Q: The target is an FxLYD domain-containing protein from Bordetella pertussis: MTGSLSNQGAKRIGRAWVVFALYDSQGREIGRVKEQSIGPIAPGEIWQIRSTTPQPFERFSAIEIKAE

The starting antibody Fv is: VH: QVQLQESGPGLVKPSETLSLTCTVSGGSVSSGNDDWGWIRQPPGKGLEWIGSIFYSGSADYNPSLKSRVTISVDTSKNQFSLKMNSMTAADTAVYYCARGRLVFYQGDEPYDPDSGLYWGQGTLVTVSS VL: QSALTQPPSVSGAPGQRVAISCTGSSALIGPGSGVHWYQQLPRTAPKLLIYGNSRRASGVPDRFSGSQSGTSASLVITGLQPEDEADYFCQSSDSITDAVVFGTGTKVTVL

Predicted starting complex, target first:
């Protein structure tokens, strides 16, 4: 699973979390993977996400994004 | 669709405190991936960021204004506010509230189609005796 | 001084190409910076066009493009349309203070 988290705001983010939902070929949710940033994300900064799972899946989506 | 509406006085006397409120509708000020900010624009001039806040109360301020600015959040009213002390004629400007967002995307397609900064209509504040 | 400098104005006929520069210190524009661009139509609030130097915001036509090189960023409008007449601002953050800084603004006139 790869993607990017862009701070398009004006507040420095101390730490961010993303929850990915994994789906099978029938669209059923079969698992979740949580990732968090190593460090802060400044305004305009992009965090590149590379997340791996041994769980086979057809599709994924980001279902939760949080910052503090 | 989120909407932001600034409210407060249009006229402030020199040395007094400006108090503005931004009312959020169609979304929550408590959203965990949003920040809430104030930006101003003197007539015919450029934009100046004042500061931004998370619903938790964690705030960042423009260093040039930090000594006289406070931003706060009222989650029960779904609002956030600006107080700016010691107003002068140089502080005459249109004041905007804005929502910033932490956006996930894969390639060039954002997960959340409501990406980027979203601005209120702005409110003119004149500092005059 | 935390300043992002833009030309005060540019103009072009419909269908032409215009470019707007945005220059600043290495603390404002440099490796790892993400420059945003806003369009401000008359008597309205700014609207995001470009984020992260070159990525178009949702719903923005591909005639708008952005780039960054050295301590300079550029917004390019190709196929200029009458509705593109507006003020355009760049934005970055200061890597030392984390303060958000806007450019001086450029008025685009469509002839």
């Amino acid at each position: 699973m790869t993607g990017s988290l862009s701070n398009q705001g004006a507040k420095r983010i101390g730490r961010a979390w993303v929850v990915f939902a994994l789906y099978d070929s029938q669209g059923r949710e079969i698992g979740r993977v949580k990732e968090q940033s190593i460090g802060p994300i400044a305004p305009g900064e992009i965090w590149q996400i590379r997340s791996t799972t041994p769980q086979p899946f057809e599709r994924f989506s980001a279902i939760e994004i949080k910052a503090e | 669709q989120v909407q932001l509406q600034e409210s407060g006085p249009g006229l402030v006397k020199p040395s007094e405190t400006l108090s503005l409120t931004c009312t959020v509708s169609g979304g929550s000020v408590s959203s965990g991936n949003d920040d809430w900010g104030w930006i101003r624009q003197p007539p015919g001039k450029g934009l100046e960021w004042i500061g931004s806040i998370f619903y938790s109360g964690s705030a960042d301020y423009n260093p040039s204004l930090k000594s006289r600015v406070t931003i706060s959040v009222d989650t029960s009213k779904n609002q956030f506010s600006l107080k700016m002390n010691s107003m002068t004629a140089a502080d005459t400007a249109v004041y905007y509230c804005a929502r910033g967002r932490l956006v996930f995307y894969q390639g060039d397609e954002p997960y959340d189609p409501d990406s980027g900064l979203y601005w209120g209509q702005g409110t003119l504040v004149t500092v005059s005796s | 001084q935390s300043a992002l400098t833009q030309p005060p104005s540019v103009s072009g006929a419909p269908g032409q190409r215009v470019a707007i520069s945005c220059t600043g210190s290495s603390a404002l524009i440099g490796p790892g910076s993400g420059v945003h661009w806003y369009q401000q139509l008359p008597r309205t609030a700014p609207k995001l066009l470009i984020y992260g130097n070159s990525r178009r915001a949702s719903g923005v036509p591909d005639r708008f493009s952005g780039s960054q090189s050295g301590t300079s960023a550029s917004l390019v409008i190709t196929g200029l349309q009458p509705e593109d007449e507006a003020d355009y601002f760049c934005q970055s953050s200061d890597s030392i203070t984390d303060a958000v800084v806007f450019g001086t603004g450029t008025k685009v006139t469509v002839l």

Where do they meet?

A: VH CDR-H3 pairs its backbone with the target's S4–Q8 stretch, while CDR-H1, CDR-H2 and VL CDR-L3 surround the target's G9–I13 loop. Binder residues are marked VH or VL, unmarked ones are the target's, and numbering is sequential along each chain. All structures and outcomes here are model predictions, plausible but untested.

Q: What do VH S58N and F104S do?

A: They are predicted to weaken binding severely, leaving no reliable pose. In CDR-H2, VH S58 normally hydrogen-bonds to K11. In CDR-H3, VH F104 rests against L5, F20, I49 and A62, a hydrophobic patch that serine probably cannot cover.

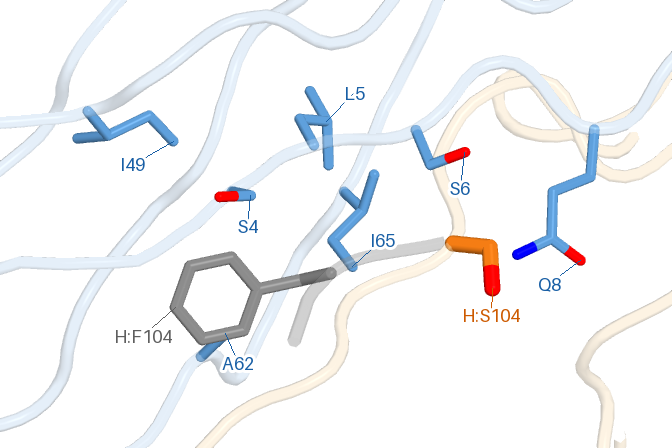
VH F104S overlaid on the parent's pose near L5, I49 and A62, with old side chains gray, new ones orange and target residues blue. Throughout, dashed lines are the polar contacts of just the one model drawn; the text counts only contacts that most of the models share.

Q: And VH N33D, V103D and F104Q?

A: These are predicted to be very damaging, and the pose becomes uncertain. VH N33, in CDR-H1, ordinarily touches I65, and VH V103 lies against Q8. Putting charged or polar groups against largely nonpolar surface may be the cost.

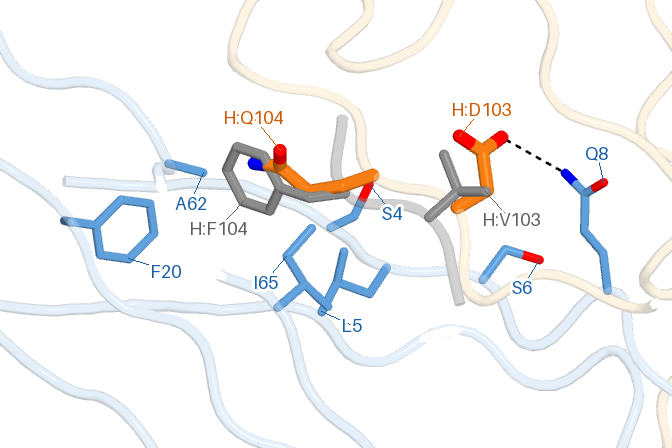
VH F104Q and V103D near L5, Q8 and F20.

Q: What about VH F54Y with G100A?

A: Predicted binding weakens sharply, with no dependable pose. In the parent, CDR-H2's VH F54 meets K11, I13, A67 and E68, while CDR-H3's VH G100 grazes Q8 and G9. Either site may lack room for extra atoms.

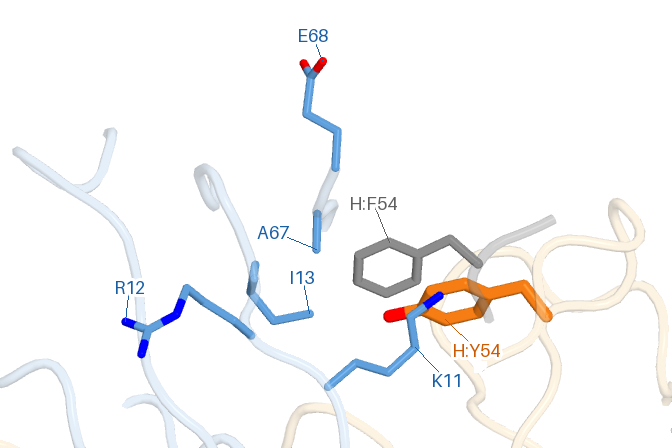
VH F54Y beside K11, I13 and A67.

Q: How does VH D35E with G100F fare?

A: It is predicted to be highly damaging. In CDR-H1, VH E35 keeps aspartate's hydrogen bonds to the A10 and K11 backbone. VH F100 presses on G9, but VH G116 loses its bond to Q8, suggesting that added bulk shifts the fit.

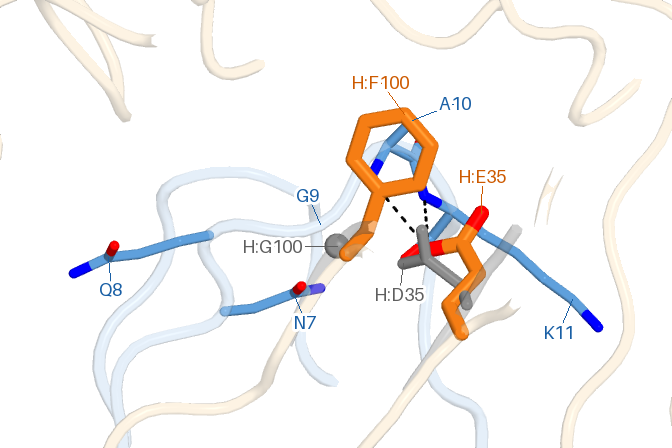
VH D35E and G100F along Q8–K11.

Q: And VH D35P with G100L?

A: This pair is also predicted to weaken binding greatly, and no clear pose emerges. Proline cannot reproduce VH D35's side-chain hydrogen bonds, and leucine might crowd Q8 and G9.

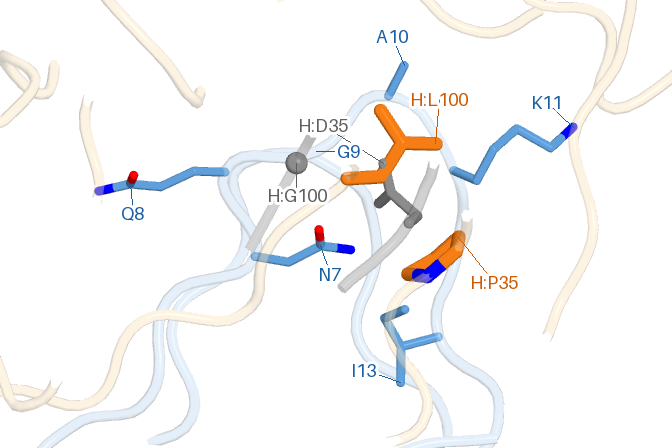
VH D35P and G100L near G9, A10 and K11.

Q: What follows from VH N33Y and V103P?

A: The predicted damage is large, with the pose unresolved. VH V103 normally bonds backbone to backbone with S6, and proline, lacking an amide hydrogen, could disrupt that pairing. Tyrosine may also be too bulky beside I65.

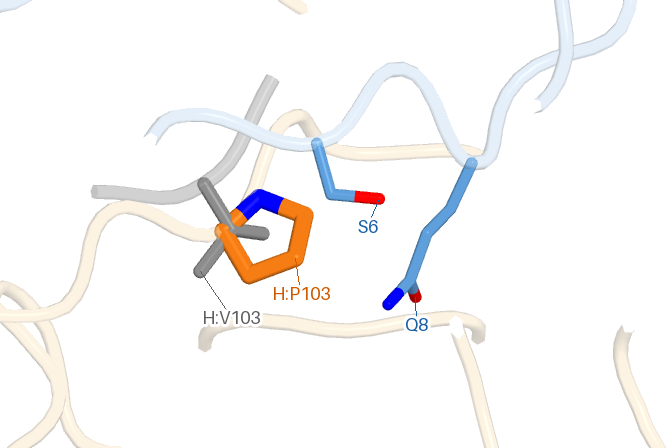
VH V103P next to S6 and Q8.

Q: How about VH S52Y and Y111E?

A: They are predicted to strengthen binding, and this design becomes the parent sequence. In CDR-H2, VH Y52 keeps serine's contacts with A10 and K11 and adds a hydrogen bond to A10's backbone. In CDR-H3, VH E111 settles against S61 and A62, which tyrosine only brushes, and bonds to A62's backbone. VH Q106 also gains a bond to F60's backbone.

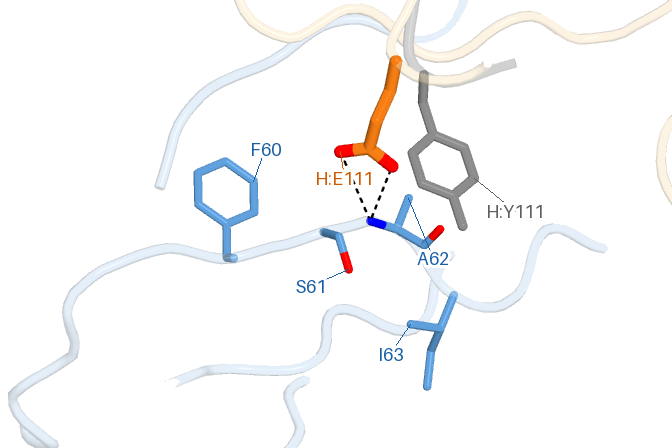
VH Y111E beside S61 and A62.

Q: What about VH L102F with VL G32D?

A: Binding is predicted to weaken. In CDR-H3, VH F102 extends leucine's contacts with L5, N7 and I65 to I13, I41 and A67, so the contacts alone don't explain this. In CDR-L1, VL D32 puts a negative charge where glycine skims E45, possibly causing repulsion.

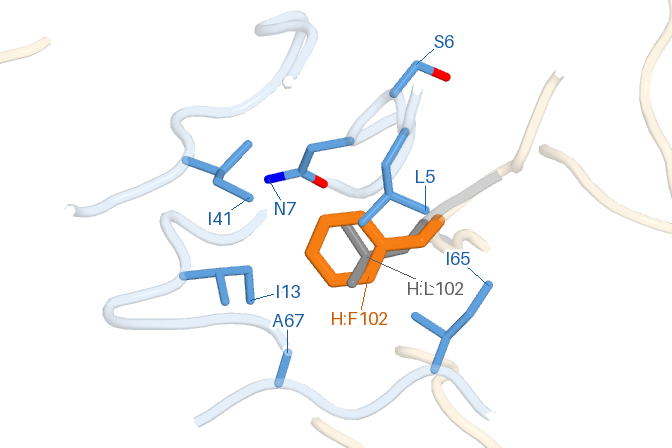
VH L102F among L5, I13, I41 and I65.

Q: And VH F54D with L102G?

A: These are predicted to be severely damaging, leaving no trustworthy pose. Aspartate could complement K11 but gives up VH F54's ring, and glycine presumably leaves a gap against L5, N7 and I65.

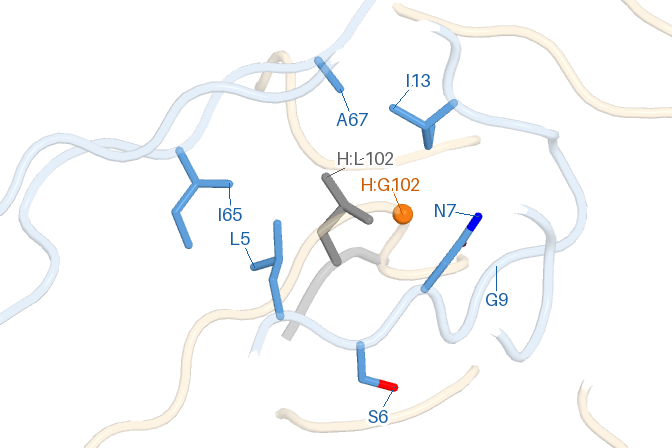
VH L102G overlaid on the parent's pose near L5, N7 and I65.

Q: What happens with VH Y52R, S58Y and E111F?

A: Predicted binding becomes far weaker and the pose unreliable. Arginine brings positive charge near K11, tyrosine adds bulk there, and phenylalanine cannot make VH E111's hydrogen bond to A62. Any of these could contribute.

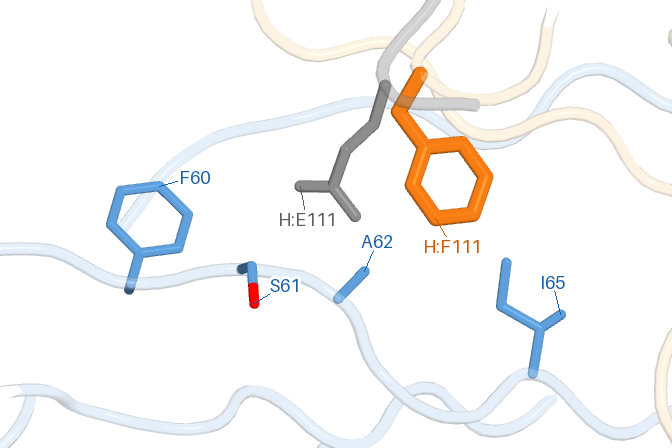
VH E111F near F60, S61 and A62.

Q: And VH Y52S with VL R55F?

A: They are predicted to be tolerated, with little change, and the parent sequence stays. VH S52 loses tyrosine's hydrogen bond but still touches A10 and K11. In CDR-L2, VL F55 gives up arginine's contacts with S4 and I46. Neither old side chain seems essential, which hints that VH E111 matters more than VH Y52.

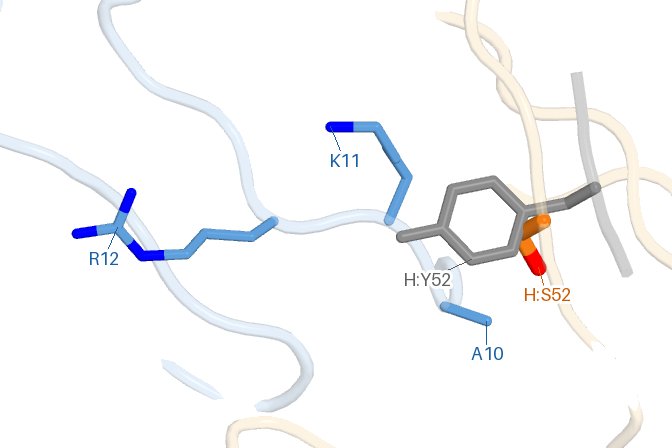
VH Y52S beside A10 and K11.

Q: What do VH L117I and VL R55H do?

A: This pair is predicted to be advantageous and is carried forward. In CDR-H3, VH I117 sits against Q8, which leucine scarcely reaches. VL H55 drops arginine's bond to S4 but stays on I46, and VH V103 gains a backbone hydrogen bond to S6. A snugger fit along this stretch may explain the gain.

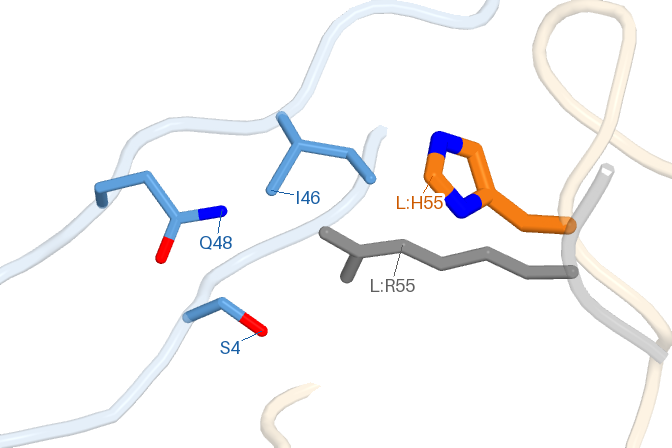
VL R55H near S4 and I46.

Q: How does VH L102F fare with VL Y51L?

A: It is predicted to weaken binding greatly. VH F102 reaches I41 and A67 but leaves I65. In the framework, VL L51 keeps tyrosine's contact with Q8 but loses S6, and VH V103's bond to S6 disappears. The edge of the target's strand appears less well held.

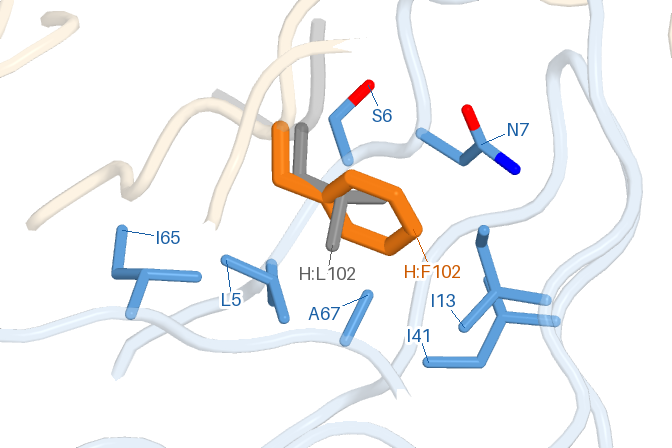
VH L102F near I41, I65 and A67.

Q: What about VH F54Y, F104Y and Y105V?

A: Heavy damage is predicted. VH Y54 retains K11 but loses A67 and E68. VH Y104 bonds to T2's backbone yet loses S4 and F60, perhaps shifting to accommodate its hydroxyl. In CDR-H3, VH V105 keeps the backbone pairing with S4 but cannot make tyrosine's hydrogen bond to Q8.

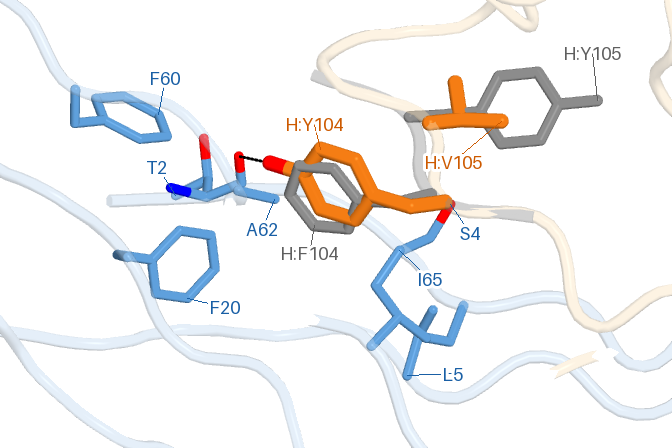
VH F104Y and Y105V near T2, S4 and F60.

Q: And VH G32I, D34S and G107N?

A: They are predicted to strengthen binding, giving a new parent sequence. In CDR-H1, VH I32 gives up glycine's backbone bond with A67 and only grazes I65. Neither VH 34 nor CDR-H3's VH 107 has a lasting target contact before or after. The effect may be indirect: VH N33 gains a bond to I65's backbone, and VH D35 shifts from K11 toward G9 and A10.

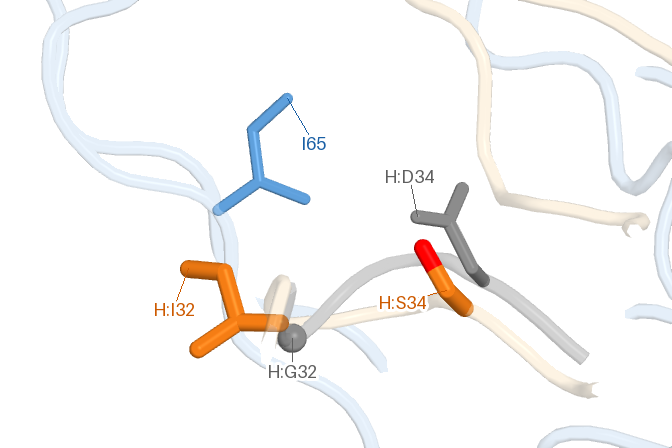
VH G32I and D34S near I65, with the two designs superposed.

Q: Which design is best overall?

A: That one, with VH G32I, D34S, S52Y, G107N, Y111E and L117I, plus VL R55H. Its interface is confidently modelled, and it is predicted to bind far better than the start.

Its sequence is: VH: QVQLQESGPGLVKPSETLSLTCTVSGGSVSSINSDWGWIRQPPGKGLEWIGYIFYSGSADYNPSLKSRVTISVDTSKNQFSLKMNSMTAADTAVYYCARGRLVFYQNDEPEDPDSGIYWGQGTLVTVSS VL: QSALTQPPSVSGAPGQRVAISCTGSSALIGPGSGVHWYQQLPRTAPKLLIYGNSHRASGVPDRFSGSQSGTSASLVITGLQPEDEADYFCQSSDSITDAVVFGTGTKVTVL

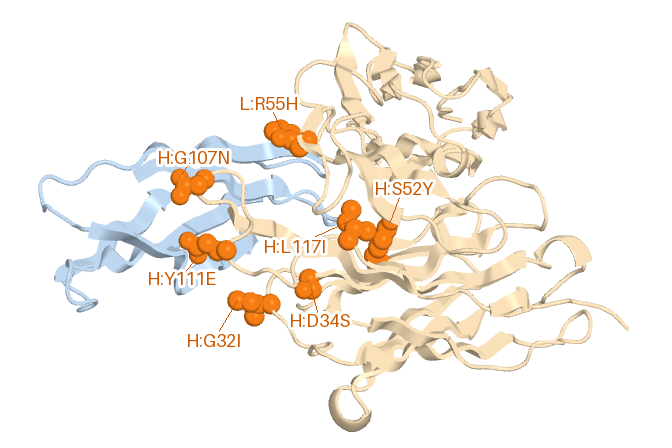
The final complex, with the target pale blue, the binder pale orange and side chains that differ from the start as orange spheres.

Q: What does this target want from a binder?

A: The predictions favor backbone pairing of VH R101, V103 and Y105 with Q8, S6 and S4, flanked by leucine at VH 102 and phenylalanine at VH 104 for the hydrophobic surface. They favor hydrogen bonds from VH N33, D35 and E111 to the backbone of I65, A10 and A62. VH F54's ring suits K11, VH I117 and VL Y51 support Q8, and VL H55 covers I46.

Substitutions always come in groups here, so individual roles remain inferences. Still, the predictions argue against enlarging VH G100, putting proline or aspartate at VH 103, resizing VH L102, or placing polar groups at VH 54 or 104.